Client: The site on this Fic family protein is largely a surface of helices and loops, with leucines and other nonpolar residues lying among polar groups. How can a nanobody cover the greasy parts without stranding the polar ones?

The target: MIEELCDYVNERWNEKSPLHLASYVMWRLNWIHPFTDGNGRTSRAASYLILCVKLGYLLPGKLTIPEQISADKRPYYKALEEADIAWREGKIDLTAMKELLGSMLAAQLVAVHEDSKLGGE

The starting nanobody: QVQLQESGGGLVQPGGSLRLSCAASGRISDSGSYSWFRQAPGKEREFVAVAVWLLELTFYADSVQGRFTVSRDDAKNTVYLQMNSLKPEDTAVYYCAILAPSSSGGAQLYWGQGTQVTVSS

Consultant: We can follow that mutation by mutation, comparing each variant with the running best. All structures and binding effects here are computed, not measured. Numbering is sequential along each chain, with no antibody scheme, and residues are the nanobody's unless assigned to the target.

Client: What comes of valine in place of Ser31, in CDR1, with lysine in place of Leu57, in CDR2?

Consultant: Predicted binding is much weaker. Valine lacks the hydroxyl that bonds to the backbone of target Leu55. Lysine pairs with target Glu99 but gives up packing against target Gly102 and Leu105, so the salt bridge apparently cannot cover the combined losses.

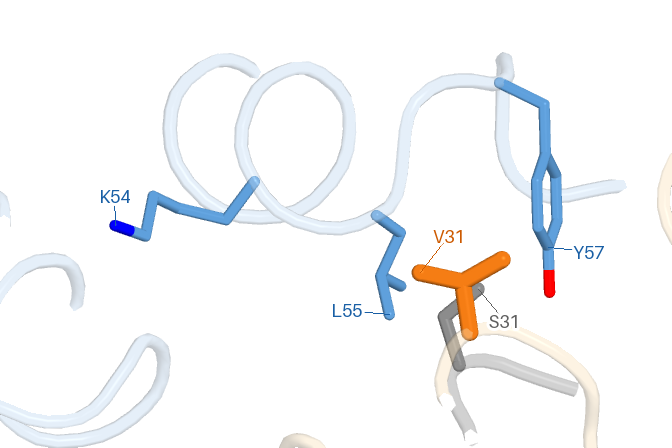
Valine in place of Ser31 near target Lys54, Leu55 and Tyr57, with the old side chain gray, the new orange and the target blue. Each close-up shows one of several predicted models, with close polar atoms joined by dashes; some don't hold up in repeat predictions, and the text doesn't count them.

Client: And aspartate in place of Leu55, in CDR2, with isoleucine in place of Ala107, in CDR3?

Consultant: The pair is computed to be highly unfavorable, and no reliable pose emerges. Leu55 normally nestles against target Pro18, Leu19 and Leu55, a plausibly poor home for a charge, though isoleucine may contribute.

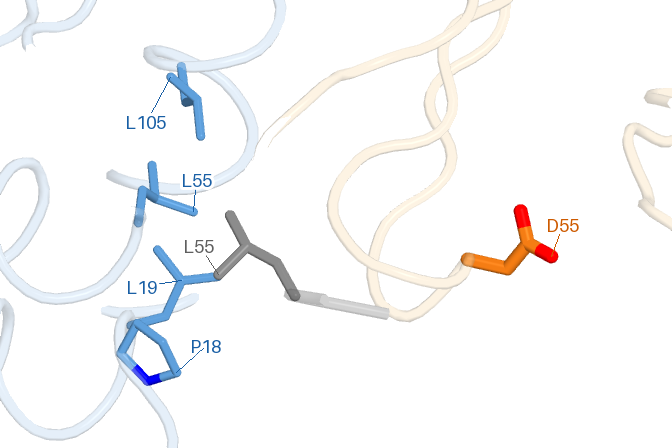
Aspartate in place of Leu55, overlaid on the earlier pose by target Pro18, Leu19 and Leu55.

Client: Consider glycine in place of Ser31, threonine in place of Ser35, alanine in place of Val50 and aspartate in place of Gly106.

Consultant: The modelled interface deteriorates sharply, leaving the pose uncertain. Glycine removes the Ser31 hydroxyl and alanine trims the side chain resting on target Ala106, but no single cause can be identified.

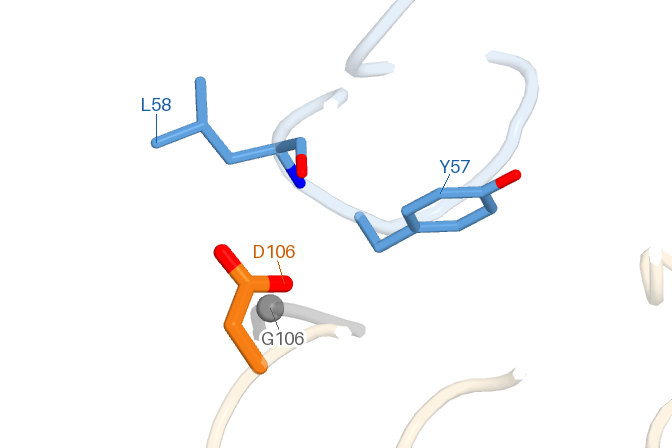
Aspartate in place of Gly106, overlaid on the earlier pose by target Tyr57 and Leu58.

Client: What about serine in place of Gly32 and aspartate in place of Ser35, both in CDR1?

Consultant: Predicted binding is essentially unchanged, so the starting design stays. Position 32 still only grazes target Tyr57. Aspartate turns a faint contact with target His113 into a hydrogen bond, perhaps repaying only the cost of shedding water.

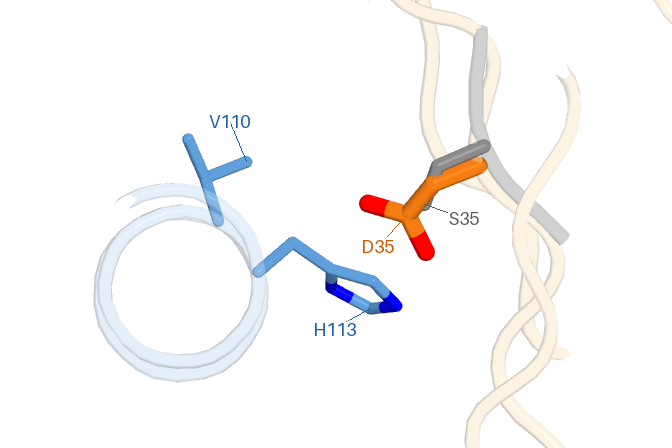
Aspartate in place of Ser35 beside target Val110 and His113.

Client: Suppose aspartate in place of Leu55 comes with leucine in place of Pro101, in CDR3?

Consultant: That is predicted to destabilize the complex. Aspartate trades nonpolar packing for a hydrogen bond to target Ser17, the pose shifts, and Ser31 loses its contacts. Leucine adds target Pro60 to the existing contact with target Tyr57, apparently too little compensation.

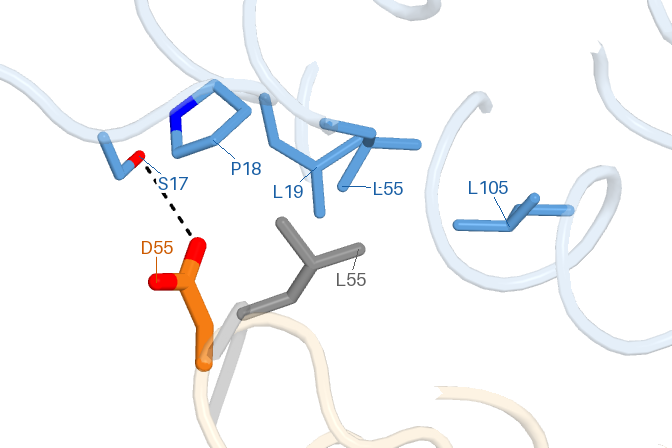
Aspartate in place of Leu55 near target Ser17, Pro18 and Leu19.

Client: How does valine in place of Ser33, in CDR1, fare alone?

Consultant: The modelled interface improves, making this the running best. Serine hardly reaches target Leu109, whereas valine packs against it, probably shielding it from water. Framework Arg45 also gains hydrogen bonds to the target backbone, although Val50 loosens from target Ala106.

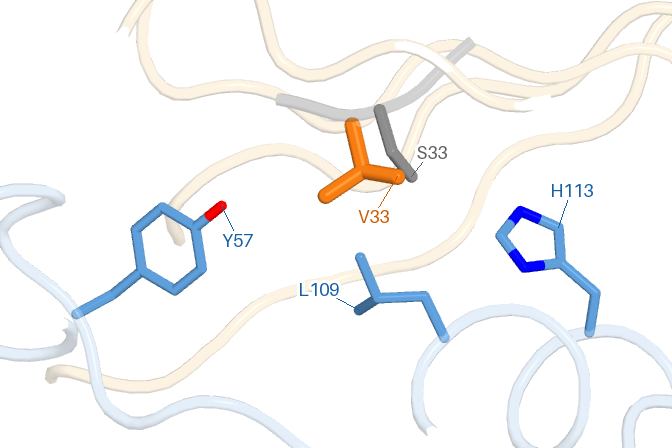
Valine in place of Ser33 near target Leu109 and His113.

Client: And glutamine in place of Val50, in CDR2?

Consultant: Predicted binding is weaker. Valine only brushes target Ala106, while glutamine reaches target Leu109, but Leu57 loses target Leu105. A longer, polar side chain seems ill suited to these nonpolar surroundings.

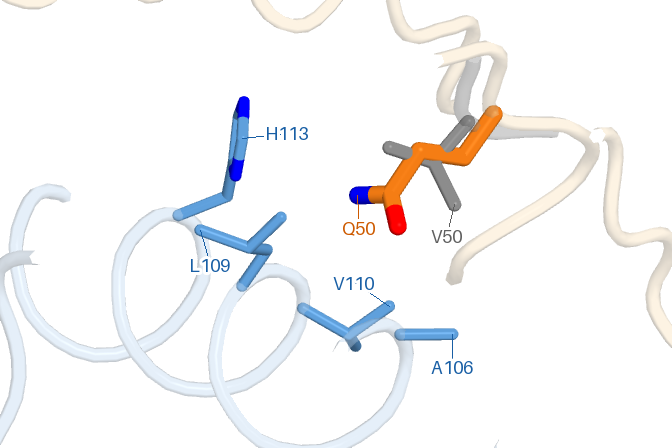
Glutamine in place of Val50 near target Ala106, Leu109 and Val110.

Client: Take alanine in place of Leu54, in CDR2, and asparagine in place of Leu109, in CDR3.

Consultant: Together they are computed to be favorable, and both join Val33 in the running best. Alanine still touches target Leu55. Where leucine merely packs against target His113, asparagine hydrogen-bonds to its side chain and backbone. That may explain the gain, though neither mutation is seen alone.

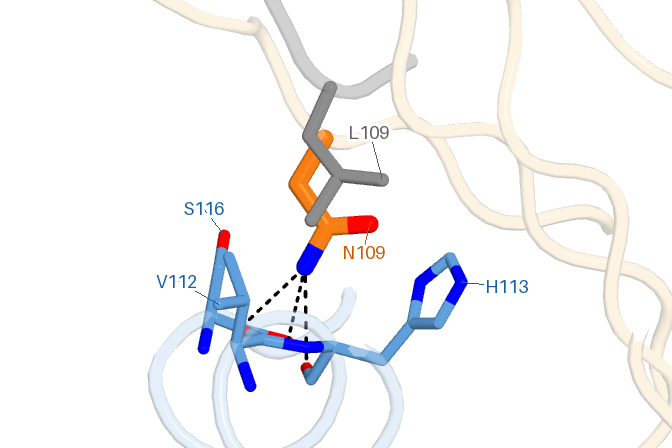
Asparagine in place of Leu109 beside target His113 and Ser116.

Client: What of histidine in place of Val52, glutamate in place of Pro101, threonine in place of Gly106 and glycine in place of Ala107?

Consultant: This variant is predicted to destabilize the complex severely. Histidine reaches target Leu109 and glutamate keeps target Tyr57, but glycine surrenders the contact with target Pro60. Leu99 also leaves target His113, so a disturbed CDR3 may be responsible.

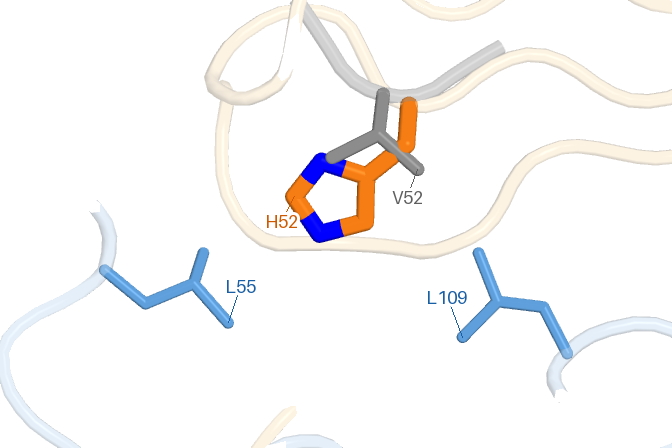
Histidine in place of Val52 near target Leu55 and Leu109.

Client: How about leucine in place of Phe59, in CDR2, with threonine in place of Pro101?

Consultant: The modelled interface deteriorates. Leucine keeps target Ser103 and Ala106, and threonine keeps target Tyr57, so the contacts explain little. A flat ring may simply cover those small helix residues better.

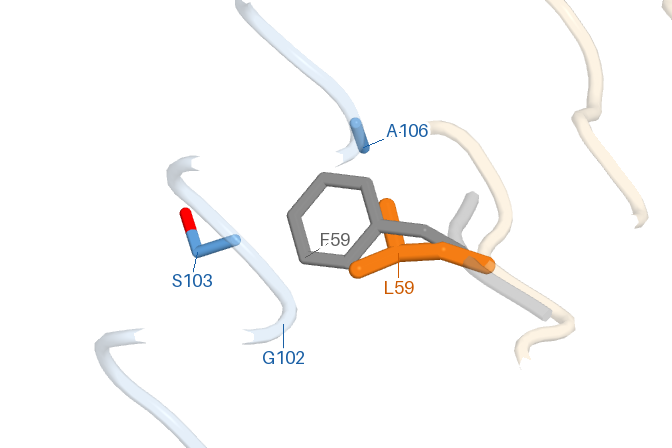
Leucine in place of Phe59 against target Gly102, Ser103 and Ala106.

Client: And just aspartate in place of Asn109?

Consultant: It is computed to be about neutral, so asparagine stays. Aspartate loses the bond to the backbone of target His113 but bonds to that residue's side chain and to target Ser116, seemingly an even exchange.

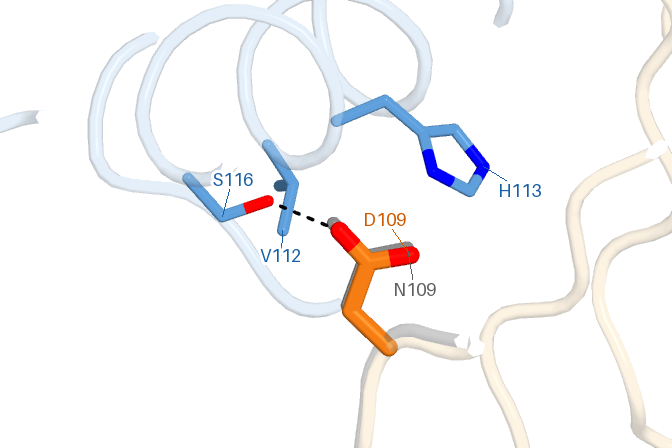
Aspartate in place of Asn109 beside target His113 and Ser116.

Client: Now aspartate in place of Leu55, valine in place of Glu56, tyrosine in place of Gly106 and serine in place of Asn109?

Consultant: Predicted binding is far weaker. Aspartate finds hydrogen bonds at target Ser17 and Leu19 but abandons leucine's broad packing. Valine loses target Ser17 and Pro18, and serine loses the bonds to target His113. Tyrosine's new contacts with target Leu58 and Pro60 apparently cannot compensate.

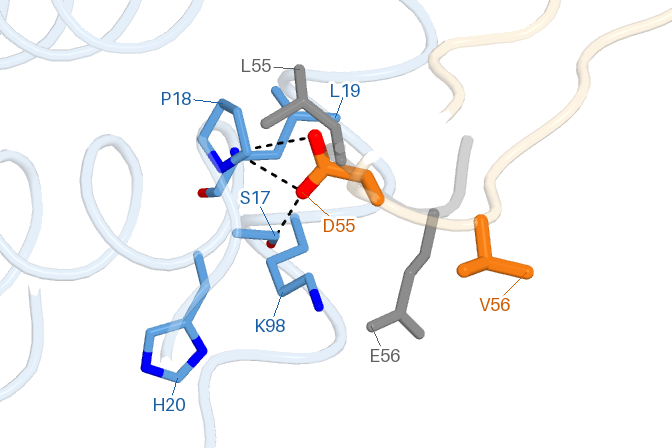
Aspartate in place of Leu55 and valine in place of Glu56 near target Ser17, Pro18 and Leu19, with the earlier nanobody overlaid on the new pose.

Client: What happens with serine in place of Val33, isoleucine in place of Phe59, valine in place of Leu99 and valine in place of Gly105?

Consultant: The set is computed to be strongly unfavorable. Isoleucine loses target Ser103. Positions 33 and 99 keep their partners with smaller side chains, perhaps filling the space less well, and the first mutation undoes an earlier predicted gain.

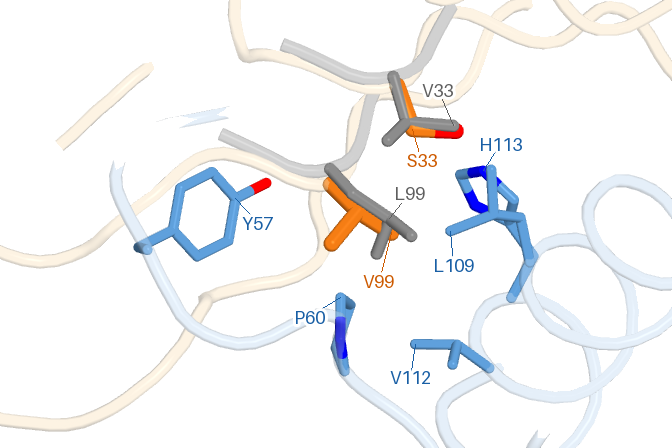
Valine in place of Leu99 and serine in place of Val33 near target Leu109, Val112 and His113.

Client: And alanine in place of Ser31, with arginine in place of Leu99, in CDR3?

Consultant: The modelled interface deteriorates greatly. Alanine cannot make serine's side-chain hydrogen bond. Arginine keeps target Val112 but swaps target His113 for target Pro60, and Asn109 loses its bonds to that histidine, suggesting disruption beyond the mutated position.

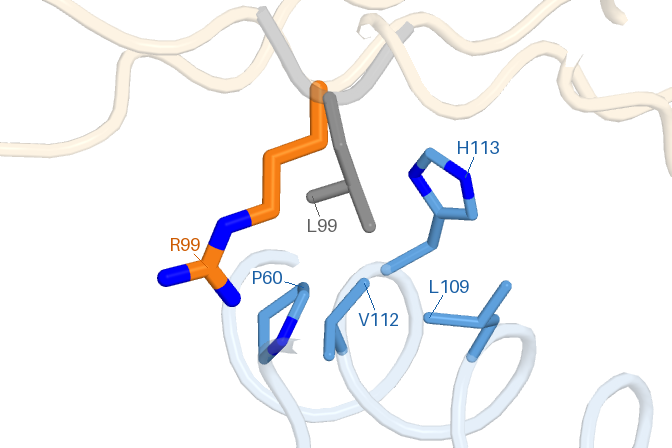
Arginine in place of Leu99 near target Pro60, Val112 and His113.

Client: Consider isoleucine in place of Val52, arginine in place of Leu99, arginine in place of Pro101 and threonine in place of Gly106.

Consultant: Predicted binding is again much weaker. Isoleucine reaches target Leu109, Arg101 keeps target Tyr57, and threonine makes no lasting contact. Arg99 gains a backbone hydrogen bond to target His113, yet it and Ser35 stop packing there, which may matter more.

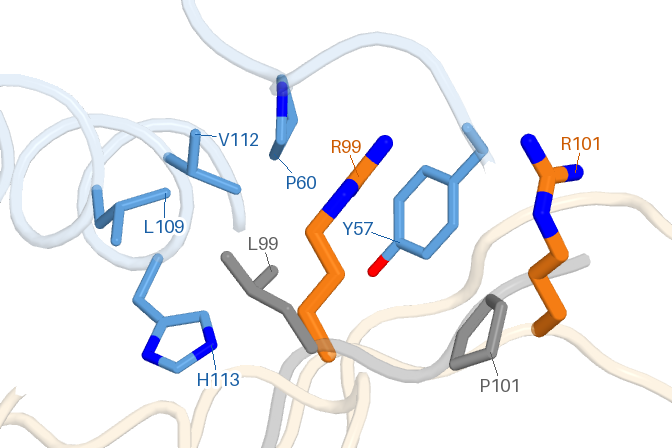
Arginine in place of both Leu99 and Pro101 near target Tyr57, Pro60 and His113.

Client: What about isoleucine in place of Val52, phenylalanine in place of Leu57, arginine in place of Pro101 and tryptophan in place of Ala107?

Consultant: These are predicted to stabilize the complex, and all four enter the running best. Isoleucine packs against target Leu109, phenylalanine adds target Leu19, and arginine keeps target Tyr57. Tryptophan spans target Leu55 and Pro60 and hydrogen-bonds to the backbone of target Leu58. Wider nonpolar coverage plausibly outweighs Ser31's lost hydrogen bonds, though no one mutation can take the credit.

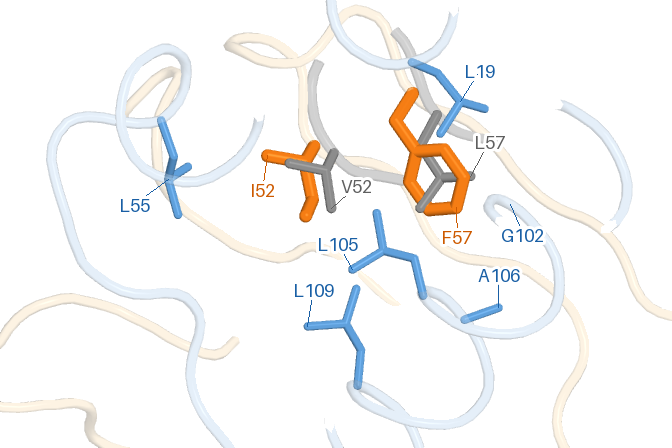
Phenylalanine in place of Leu57 and isoleucine in place of Val52 near target Leu19, Leu105 and Leu109.

Client: And glutamine in place of Val33, threonine in place of Ser35, phenylalanine in place of Ala54 and tryptophan in place of Leu55?

Consultant: The combination is computed to be very unfavorable. All four retain their partners, while glutamine adds target Pro60 and tryptophan adds target Leu51 and a hydrogen bond to the backbone of target Lys54. The contacts hardly explain this; crowding, or an amide against target Leu109, might.

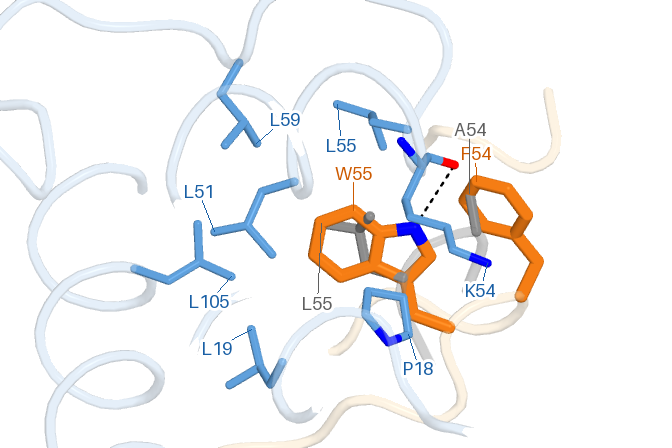
Tryptophan in place of Leu55 and phenylalanine in place of Ala54 near target Pro18, Lys54 and Leu55.

Client: What of leucine in place of Val33, arginine in place of Glu56, tryptophan in place of Phe57 and valine in place of Leu99?

Consultant: The modelled interface deteriorates badly. Arginine leaves target Pro18, and tryptophan trades target Leu19 for target Ala106 and Leu109. The pose shifts and Trp107 loses its hydrogen bond, perhaps because the bulkier residues push the nanobody out of register.

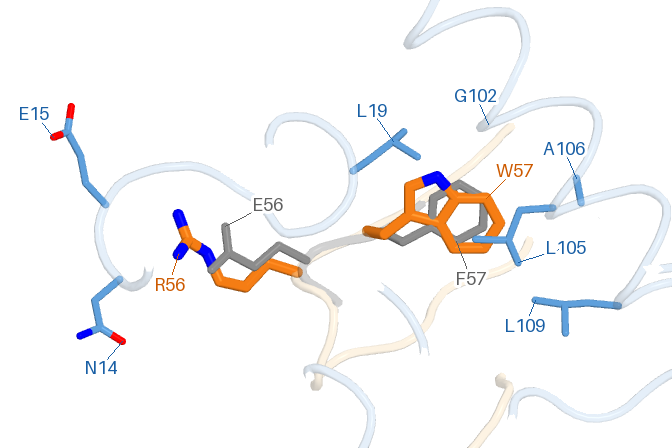
Tryptophan in place of Phe57 and arginine in place of Glu56 near target Glu15, Leu19 and Leu105.

Client: Which design comes out best overall?

Consultant: The one carrying Val33, Ile52, Ala54, Phe57, Arg101, Trp107 and Asn109. Its predicted binding is far stronger than at the start, with a confidently modelled interface.

Its sequence: QVQLQESGGGLVQPGGSLRLSCAASGRISDSGVYSWFRQAPGKEREFVAVAIWALEFTFYADSVQGRFTVSRDDAKNTVYLQMNSLKPEDTAVYYCAILARSSSGGWQNYWGQGTQVTVSS

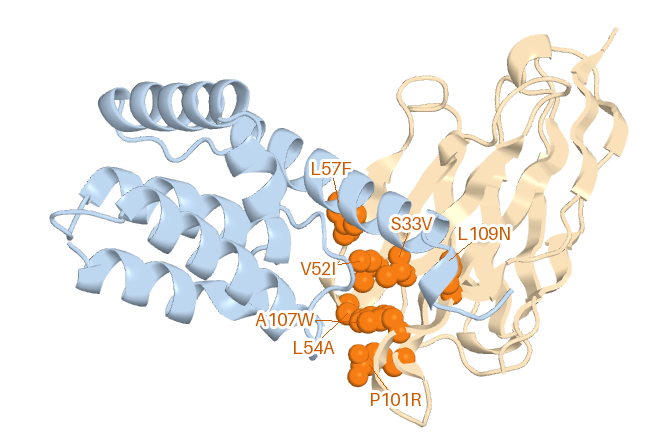
The final complex, with the target pale blue, the nanobody pale orange and side chains that differ from the start as orange spheres.

Client: So what does this target want from a binder?

Consultant: The predictions favor nonpolar coverage with a few well-placed hydrogen bonds. Val33 and Ile52 cover target Leu109, Leu55 sits by target Pro18 and Leu55, and aromatic Phe57 and Phe59 lie along the helix from target Gly102 to Ala106. Trp107 covers target Pro60 while bonding to nearby backbone. Target His113 is best served by Leu99 and framework aromatics for packing, plus asparagine or aspartate at position 109.

They disfavor glutamine at position 50 and, with less certainty because other mutations come along, aspartate at 55, arginine or valine at 99, and loss of the serine at 31 or the ring at 59. Extra bulk or another hydrogen bond is no guarantee of a predicted gain, especially when it displaces existing packing.